Biochemist: The target is a surface-adhesin protein E-like domain-containing protein from an unclassified Polaromonas. Its site combines strands, loops and a helix, and the binder is a 64-residue minibinder.

Target sequence: MKNIFTLLCIFCCTLASAQANWFTVLGDRNDPAVNTIEVDPVPIAVGGSLRTMRVRVSRSLDRISWDGVPYRSYVSEVVVDCASRTARYSALNFYRQPLWAGESHNTSVYTKANPRAMQFLDVSPNPTARIIRAACETGNVQVN

Starting binder: SEARRQALRELRRAIEFAEEYASRNGPTVESRLEGLRLYRDRYPDAQGSDFVNRVIEFLERFLQ

Predicted starting complex, target first:
Amino acid sequence: MKNIFTLLCIFCCTLASAQANWFTVLGDRNDPAVNTIEVDPVPIAVGGSLRTMRVRVSRSLDRISWDGVPYRSYVSEVVVDCASRTARYSALNFYRQPLWAGESHNTSVYTKANPRAMQFLDVSPNPTARIIRAACETGNVQVN
Amino acid sequence: SEARRQALRELRRAIEFAEEYASRNGPTVESRLEGLRLYRDRYPDAQGSDFVNRVIEFLERFLQ
């Protein structure tokens, strides 16, 4: 009984990222040696001036997060505030490998009380403002 | 919802088409947008997909 339960838990953890509709806005999803930024242009939540969307990043080199987590890539949820035209991470799932390969080894959650601005260090051109503009100026699809 | 799942599958096909187009024409956001427009033109059912049209709009705003 314990072995069956353990296998189910491991299997469930590997499926989450397959449901997004990733679109490359910088880099190359087939090249682990370059910085790559992808967005899912379909928001996972819309409420008032807020848009929650998925963004994922693969770095060209190993990095350390604000919280001391070593990583090479991450998948994130981002809350875009269209009234202020700012964006913050609400969640980060970190990977030791580029291109979101393998298992996520750490998750960080952020709130308005401990905000972390969405930013992409050491990339050019930097797509931060363009992602926010696109999220805020694109019409919404009915979410049901 | 099966309708939503089908619309998301159509979006994934459109994105795959656009990435293939960009692989041959330059891996830029502009090439990916052109690939999506070509997909929409080649597959008229995609014109009825709110998701494909919303992604095209998103990229148009991104490029402004």

Structural biologist: All the structures and binding effects here are predicted, not measured. The binder meets the site through its first, second and fourth helices. Each candidate is built on the running best, and its changes carry forward only if it does better.

Biochemist: Binder Leu11, in the first helix, rests against target Asn21. True or false: leucine 11 to alanine strengthens predicted binding.

Structural biologist: False; predicted binding gets weaker. Alanine only grazes Asn21, probably too short to fill the space, although binder Ala18 now meets target Phe23.

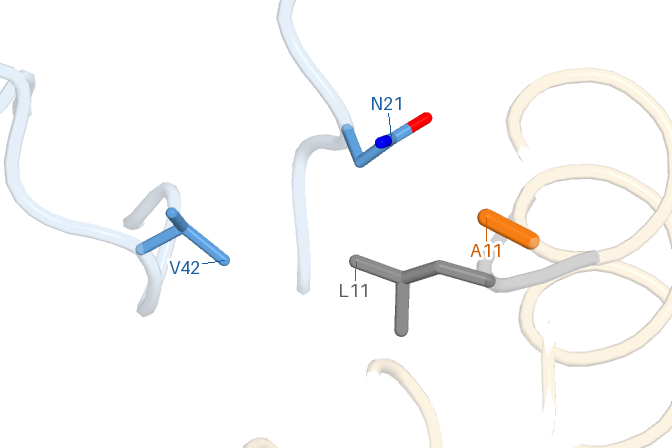
Leucine 11 to alanine, with the old side chain gray, the new one orange, and target Asn21 and Val42 blue. In every panel, a dashed line is a polar contact in that particular model; the discussion ignores those that don't recur across predictions.

Biochemist: Its neighbour Arg12 hydrogen-bonds to target Asn21. Quick sanity check on arginine 12 to threonine: gain, loss, or wash?

Structural biologist: A predicted loss. Threonine merely brushes target Ala20, apparently lacking the reach to keep that bond.

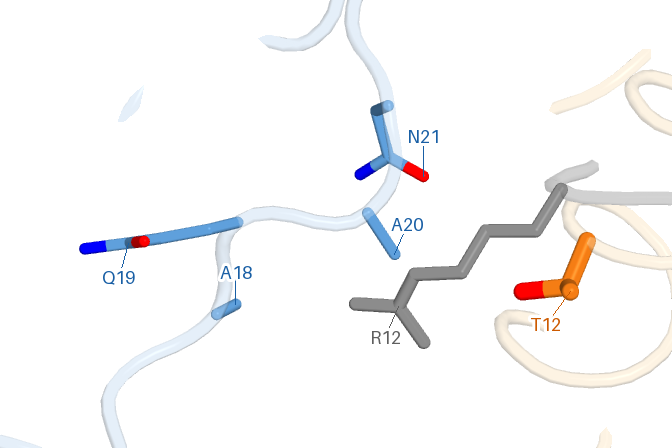
Arginine 12 to threonine, with target Ala20 and Asn21.

Biochemist: In the binder's fourth helix, Phe51 lies against target Val42 and Val141. Does phenylalanine 51 to methionine give better predicted affinity than the running best has?

Structural biologist: No, about equal. Methionine keeps Val42 and lets go of Val141, suggesting that a flexible nonpolar chain can substitute for the ring.

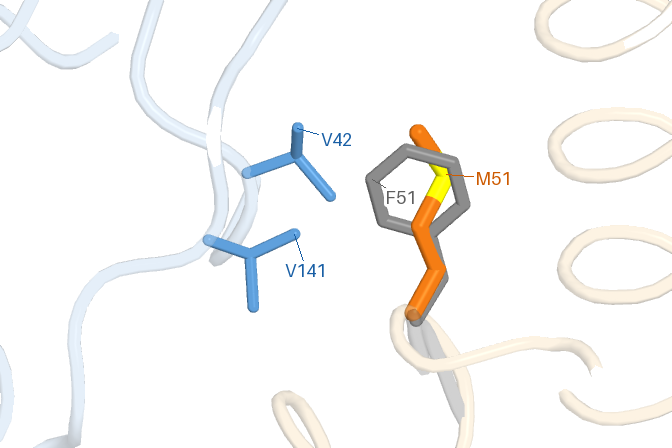
Phenylalanine 51 to methionine, with target Val42 and Val141.

Biochemist: Binder Leu11 contacts target Asn21, Val55 sits on target Phe23 and Pro41, and Leu63 grazes target Arg133. True or false: leucine 11 to valine, valine 55 to leucine and leucine 63 to alanine together strengthen predicted binding.

Structural biologist: False; it weakens. Positions 11 and 55 keep their partners, and Ala63 skims target Arg130 and Arg133. The contacts don't explain the loss.

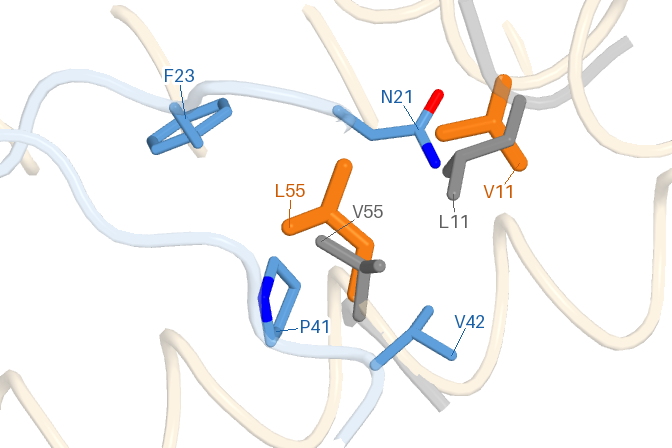
Valine 55 to leucine and leucine 11 to valine, with target Asn21, Phe23 and Pro41.

Biochemist: Binder Arg54 lies along the target loop at Thr138, Gly139 and Val141, hydrogen-bonding to the Gly139 backbone. Arginine 54 to valine: gain, loss, or wash?

Structural biologist: A computed wash. Valine retains Thr138 and Val141 without the bond, and binder Glu19 stops packing against target Arg29. That hydrogen bond seems dispensable.

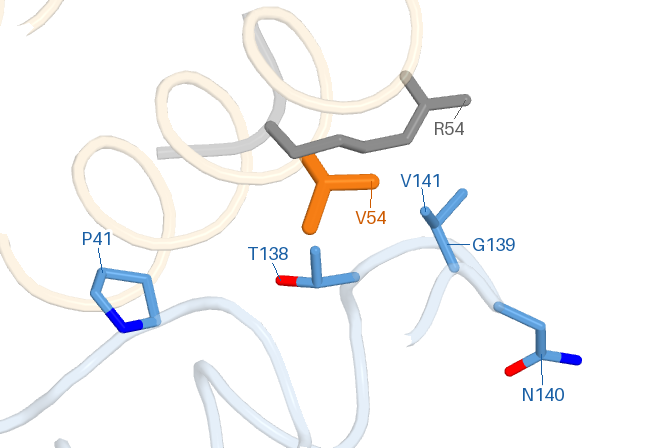
Arginine 54 to valine, with target Thr138, Gly139 and Val141.

Biochemist: Binder Arg4 brushes target Val42 and Asn144. Binder Arg61 contacts target Ala134 and Glu137, Phe62 nestles among target Val25, Pro127, Arg130 and Ile131, and both make backbone hydrogen bonds to target Arg133. Do arginine 4 to tyrosine, arginine 61 to glutamate and phenylalanine 62 to glutamine improve predicted affinity?

Structural biologist: No, it is far poorer, and the binder cannot be placed reliably. An acid near Glu137 and a polar group in a greasy patch are plausible causes, but neither is isolated.

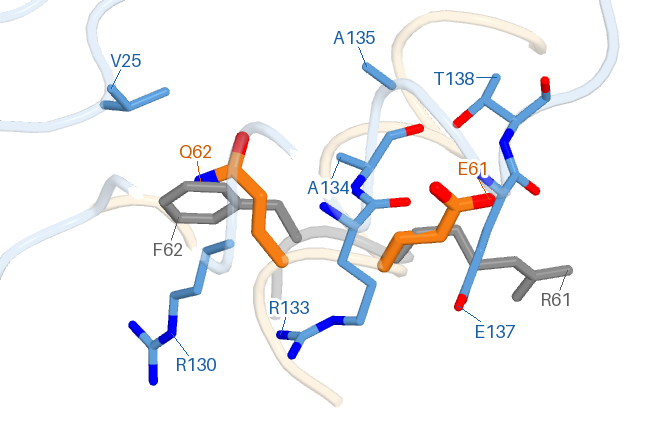
Phenylalanine 62 to glutamine and arginine 61 to glutamate, laid onto the earlier design's pose, with target Val25, Arg133 and Glu137.

Biochemist: Binder Val29, in the second helix, touches target Val25. Binder Glu57 meets target Thr138 and hydrogen-bonds to the Gly139 backbone, while the backbone of binder Gln64 bonds to target Arg133. True or false: valine 29 to histidine, glutamate 57 to isoleucine and glutamine 64 to valine strengthen predicted binding.

Structural biologist: False; it gets much weaker. His29 shifts to target Phe23 and bonds to the Thr24 backbone. Ile57 loses the Gly139 bond, and Val64 keeps its Arg133 bond while binder Phe62 loses its own. New contacts, including a salt bridge from binder Arg61 to target Glu137, apparently cannot compensate. No single change can be blamed.

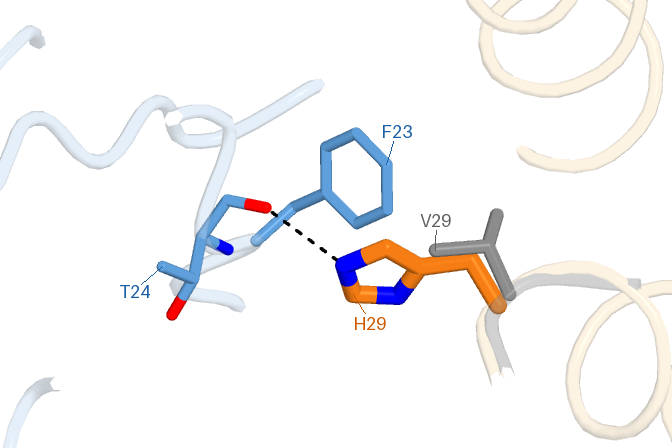
Valine 29 to histidine, with the old binder laid onto the new pose beside target Phe23 and Thr24.

Biochemist: Binder Ile15 contacts target Asn21 and Phe23, Phe62 fills the patch around target Ile131, and Leu63 skims target Arg133. Isoleucine 15 to tryptophan, phenylalanine 62 to glutamine and leucine 63 to aspartate: gain, loss, or wash?

Structural biologist: A large predicted loss, with no trustworthy arrangement of the complex. Both candidates carrying Gln62 behave this way, which casts suspicion on it, though the added bulk or charge could also matter.

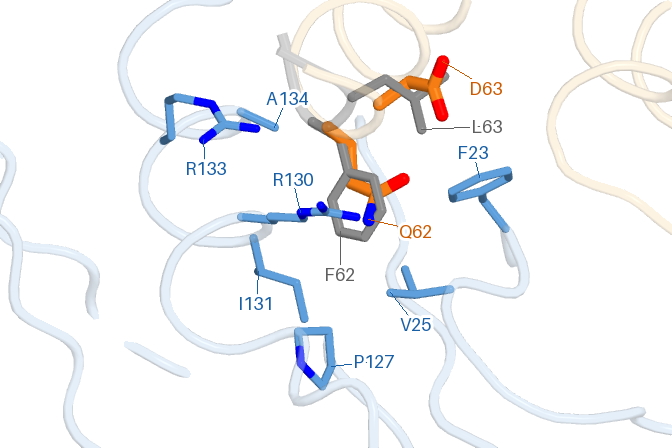
Phenylalanine 62 to glutamine and leucine 63 to aspartate, with target Val25, Ile131 and Arg133.

Biochemist: Binder Arg12 bonds to target Asn21, Glu19 forms a salt bridge with target Arg29, and Arg32 lies across target Phe23 and Thr24. Do arginine 12 to glutamine, glutamate 19 to asparagine and arginine 32 to tyrosine improve predicted affinity?

Structural biologist: No, it is about equal. Gln12 has no lasting partner, binder Leu11 leaves Asn21, and the salt bridge disappears. Tyr32 keeps the packing and hydrogen-bonds to Arg29, perhaps offsetting those losses.

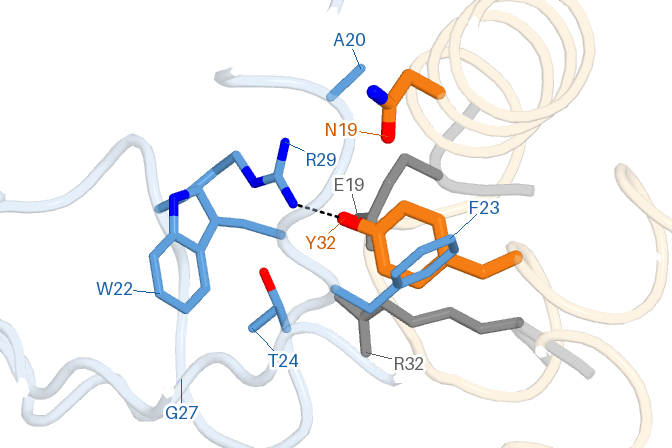
Arginine 32 to tyrosine and glutamate 19 to asparagine, with target Phe23, Thr24 and Arg29.

Biochemist: Binder Phe62 contacts target Val25, Pro127, Arg130 and Ile131. True or false: phenylalanine 62 to isoleucine alone strengthens predicted binding.

Structural biologist: False; it weakens. Isoleucine trades target Pro127 for Ala134, and its backbone bond moves from Arg133 to Arg130. Binder Leu11, Glu19 and Arg32 also lose packing, so the smaller side chain may alter how this binder sits.

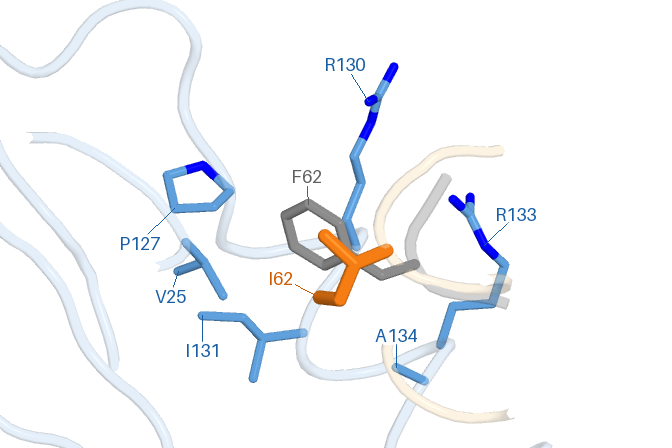
Phenylalanine 62 to isoleucine, with target Val25, Pro127, Arg130 and Ala134.

Biochemist: Back to binder Arg12 and its bond to target Asn21. Arginine 12 to valine: gain, loss, or wash?

Structural biologist: A modelled loss. Valine scarcely reaches Asn21, and binder Glu19 loses packing against target Arg29. As with threonine, a short branched side chain seems a poor replacement for a long hydrogen-bond donor.

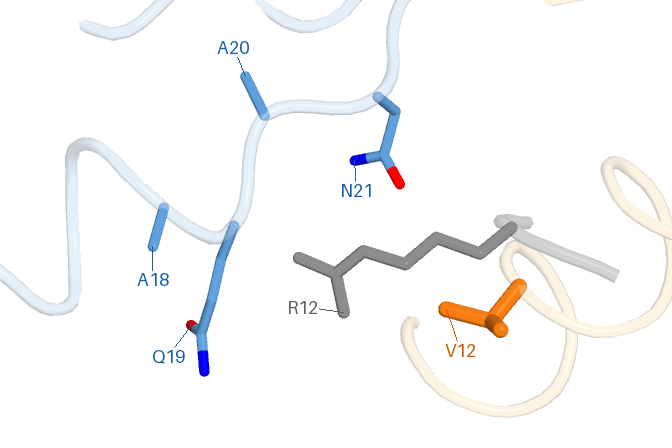
Arginine 12 to valine, with target Ala20 and Asn21.

Biochemist: Binder Phe58, in the fourth helix, sits among target Val39, Pro41, Met53, Ala134 and Ala135. Does phenylalanine 58 to histidine give better predicted affinity?

Structural biologist: No, far poorer. Histidine retains only Pro41 and Ala134. Its smaller, polar ring probably underfills this hydrophobic pocket and is costly to remove from water.

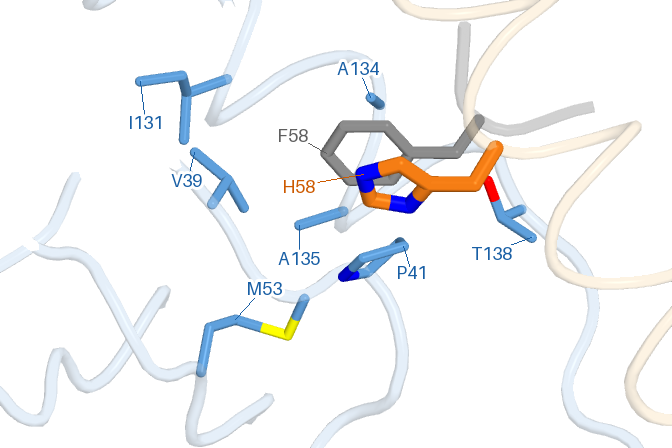
Phenylalanine 58 to histidine, with target Val39, Pro41, Met53 and Ala134.

Biochemist: Pro27, in a binder loop, grazes target Gly27. Binder Val55 contacts target Phe23 and Pro41, and Phe62 occupies the patch between target Val25 and Ile131. True or false: proline 27 to leucine, valine 55 to threonine and phenylalanine 62 to isoleucine strengthen predicted binding.

Structural biologist: True, it improves, and all three enter the running best. Leu27 rests against target Asp28, Thr55 keeps Pro41, and Ile62 meets target Arg130, Ile131 and Ala134. Binder Arg32 gains a bond to the Gly27 backbone, although Glu19 loses its salt bridge and approaches the like-charged Asp28. Since Ile62 alone does worse, the closer hold on the target loop may be what helps, but that is not isolated.

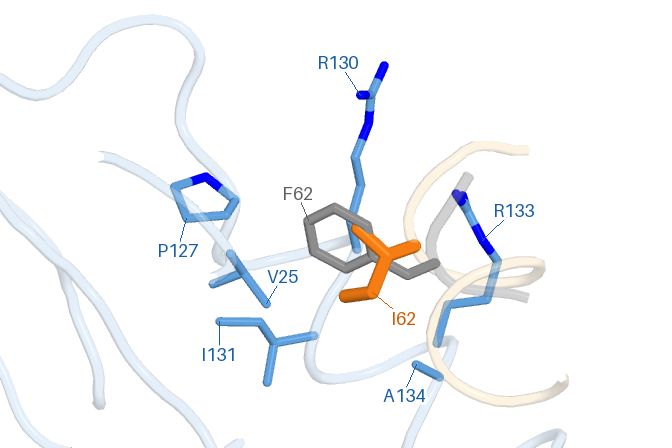
Phenylalanine 62 to isoleucine, with target Arg130, Ile131 and Ala134.

Biochemist: In the first helix, binder Ile15 touches target Asn21 and Phe23. Isoleucine 15 to leucine: gain, loss, or wash?

Structural biologist: A predicted loss. Leucine keeps only Asn21. Binder Val29 picks up Phe23, but Arg32 loses its bond to target Gly27 and Glu19 leaves target Arg29. The two side chains are equal in size, so branching probably matters.

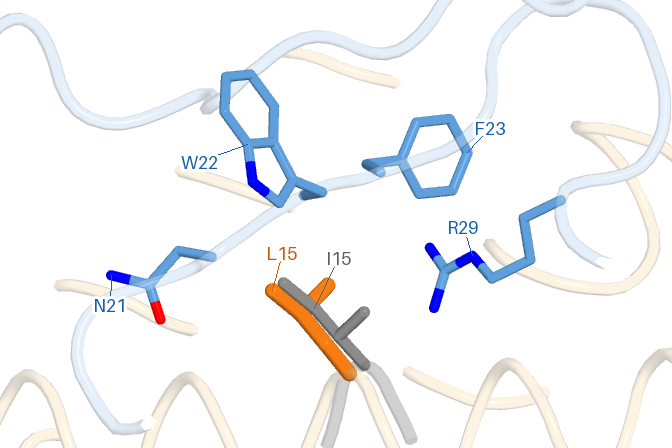
Isoleucine 15 to leucine, with target Asn21, Trp22 and Phe23.

Biochemist: Binder Leu59, in the fourth helix, also leans on target Phe23. Does leucine 59 to alanine give better predicted affinity than the running best has?

Structural biologist: Yes, better, and it carries forward. Alanine still touches Phe23, and binder Val29 and Phe58 now join it, while the Arg12 backbone bonds to target Asn21. Binder Ile15 gives up Phe23, and Phe58 gives up target Met53. Less bulk may let the helices settle around the Phe23 ring.

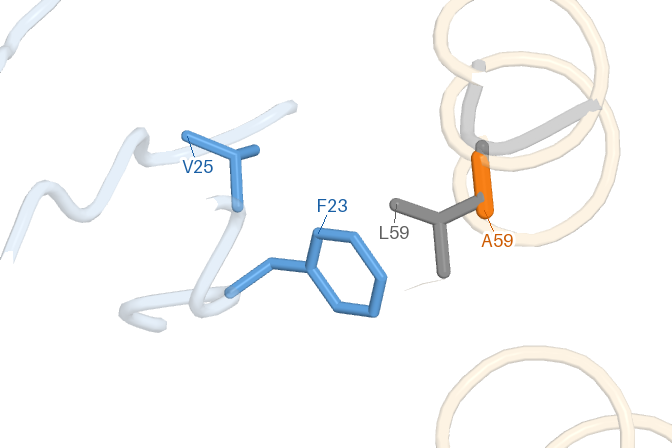
Leucine 59 to alanine, with target Phe23 and Val25.

Biochemist: Binder Leu63 only skims target Arg130 and Arg133. True or false: leucine 63 to alanine strengthens predicted binding.

Structural biologist: False; it is essentially unchanged. Ala63 makes a backbone bond to Arg130, while contacts elsewhere come and go. This peripheral side chain probably contributes little.

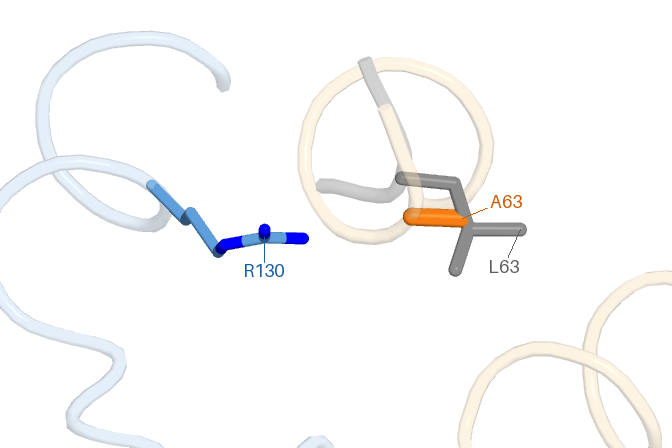
Leucine 63 to alanine, with target Arg130.

Biochemist: Binder Ile62 now contacts target Val25, Arg130, Ile131 and Ala134. Quick check on the reversal, isoleucine 62 to phenylalanine: gain, loss, or wash?

Structural biologist: A computed wash, so isoleucine stays. The ring regains target Pro127 but drops Ala134 and a backbone bond to Arg130. In this setting, either hydrophobic residue seems to serve.

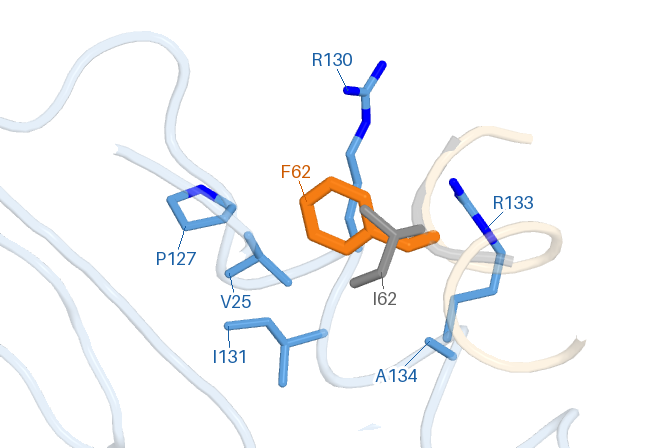
Isoleucine 62 to phenylalanine, with target Val25, Pro127, Arg130 and Ile131.

Biochemist: Gln64, at the binder's tail, hydrogen-bonds through its backbone to target Arg133. Does glutamine 64 to asparagine improve predicted affinity?

Structural biologist: No, it is about equal. The bond persists, presumably because it needs no particular side chain.

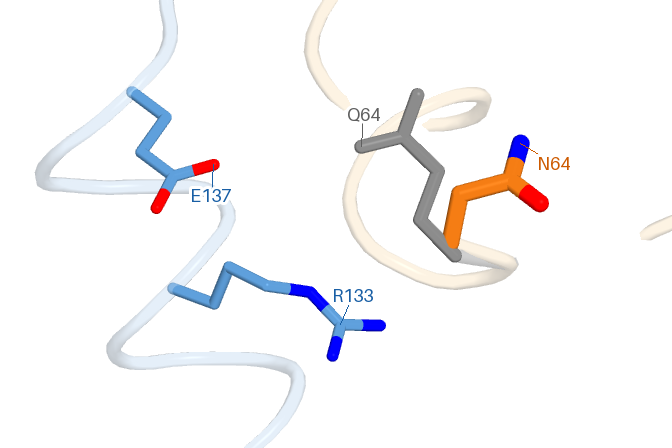
Glutamine 64 to asparagine, with target Arg133 and Glu137.

Biochemist: Binder Glu57 touches target Thr138 and bonds to the Gly139 backbone. True or false: glutamate 57 to lysine strengthens predicted binding.

Structural biologist: False; it is essentially unchanged. Lysine keeps Thr138 without the hydrogen bond, and binder Gln64 loses its bond to target Arg133. Either charge appears acceptable here.

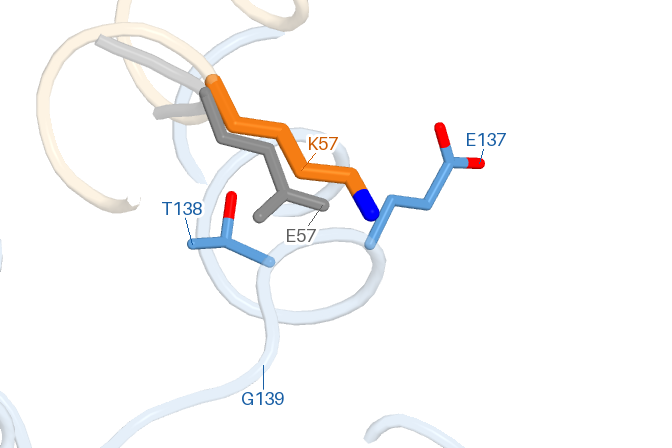
Glutamate 57 to lysine, with target Glu137, Thr138 and Gly139.

Biochemist: Which design is best overall?

Structural biologist: The one combining proline 27 to leucine, valine 55 to threonine, leucine 59 to alanine and phenylalanine 62 to isoleucine. It is predicted to bind far better than the start, with a confidently modelled interface.

Its sequence: SEARRQALRELRRAIEFAEEYASRNGLTVESRLEGLRLYRDRYPDAQGSDFVNRTIEFAERILQ

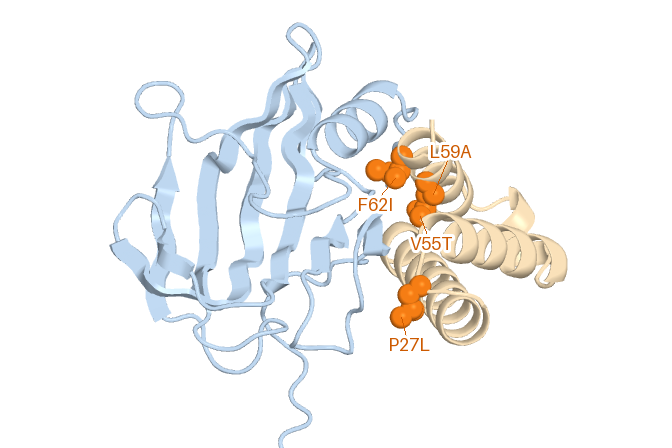
The whole final complex, with the target pale blue, the binder pale orange and the side chains that differ from the start as orange spheres.

Biochemist: So what does this target want from a binder?

Structural biologist: The predictions favor hydrophobic anchors on the binder's fourth helix: phenylalanine at 58 against target Val39, Pro41 and Ala134, and phenylalanine or, in a suitable setting, isoleucine at 62 against target Val25 and Ile131. Around target Phe23 they favor a small alanine at 59, alongside binder Val29, Arg32 and Leu36. Near target Asn21, they favor keeping binder Leu11, Arg12 and Ile15. Binder Leu27 and Thr55 are supported only as part of a combination.

Binder positions 51, 54, 57, 63 and 64 look more forgiving. What the predictions argue against is shortening 11 or 12, moving the branch at 15, and putting a polar side chain at 58 or, probably, 62.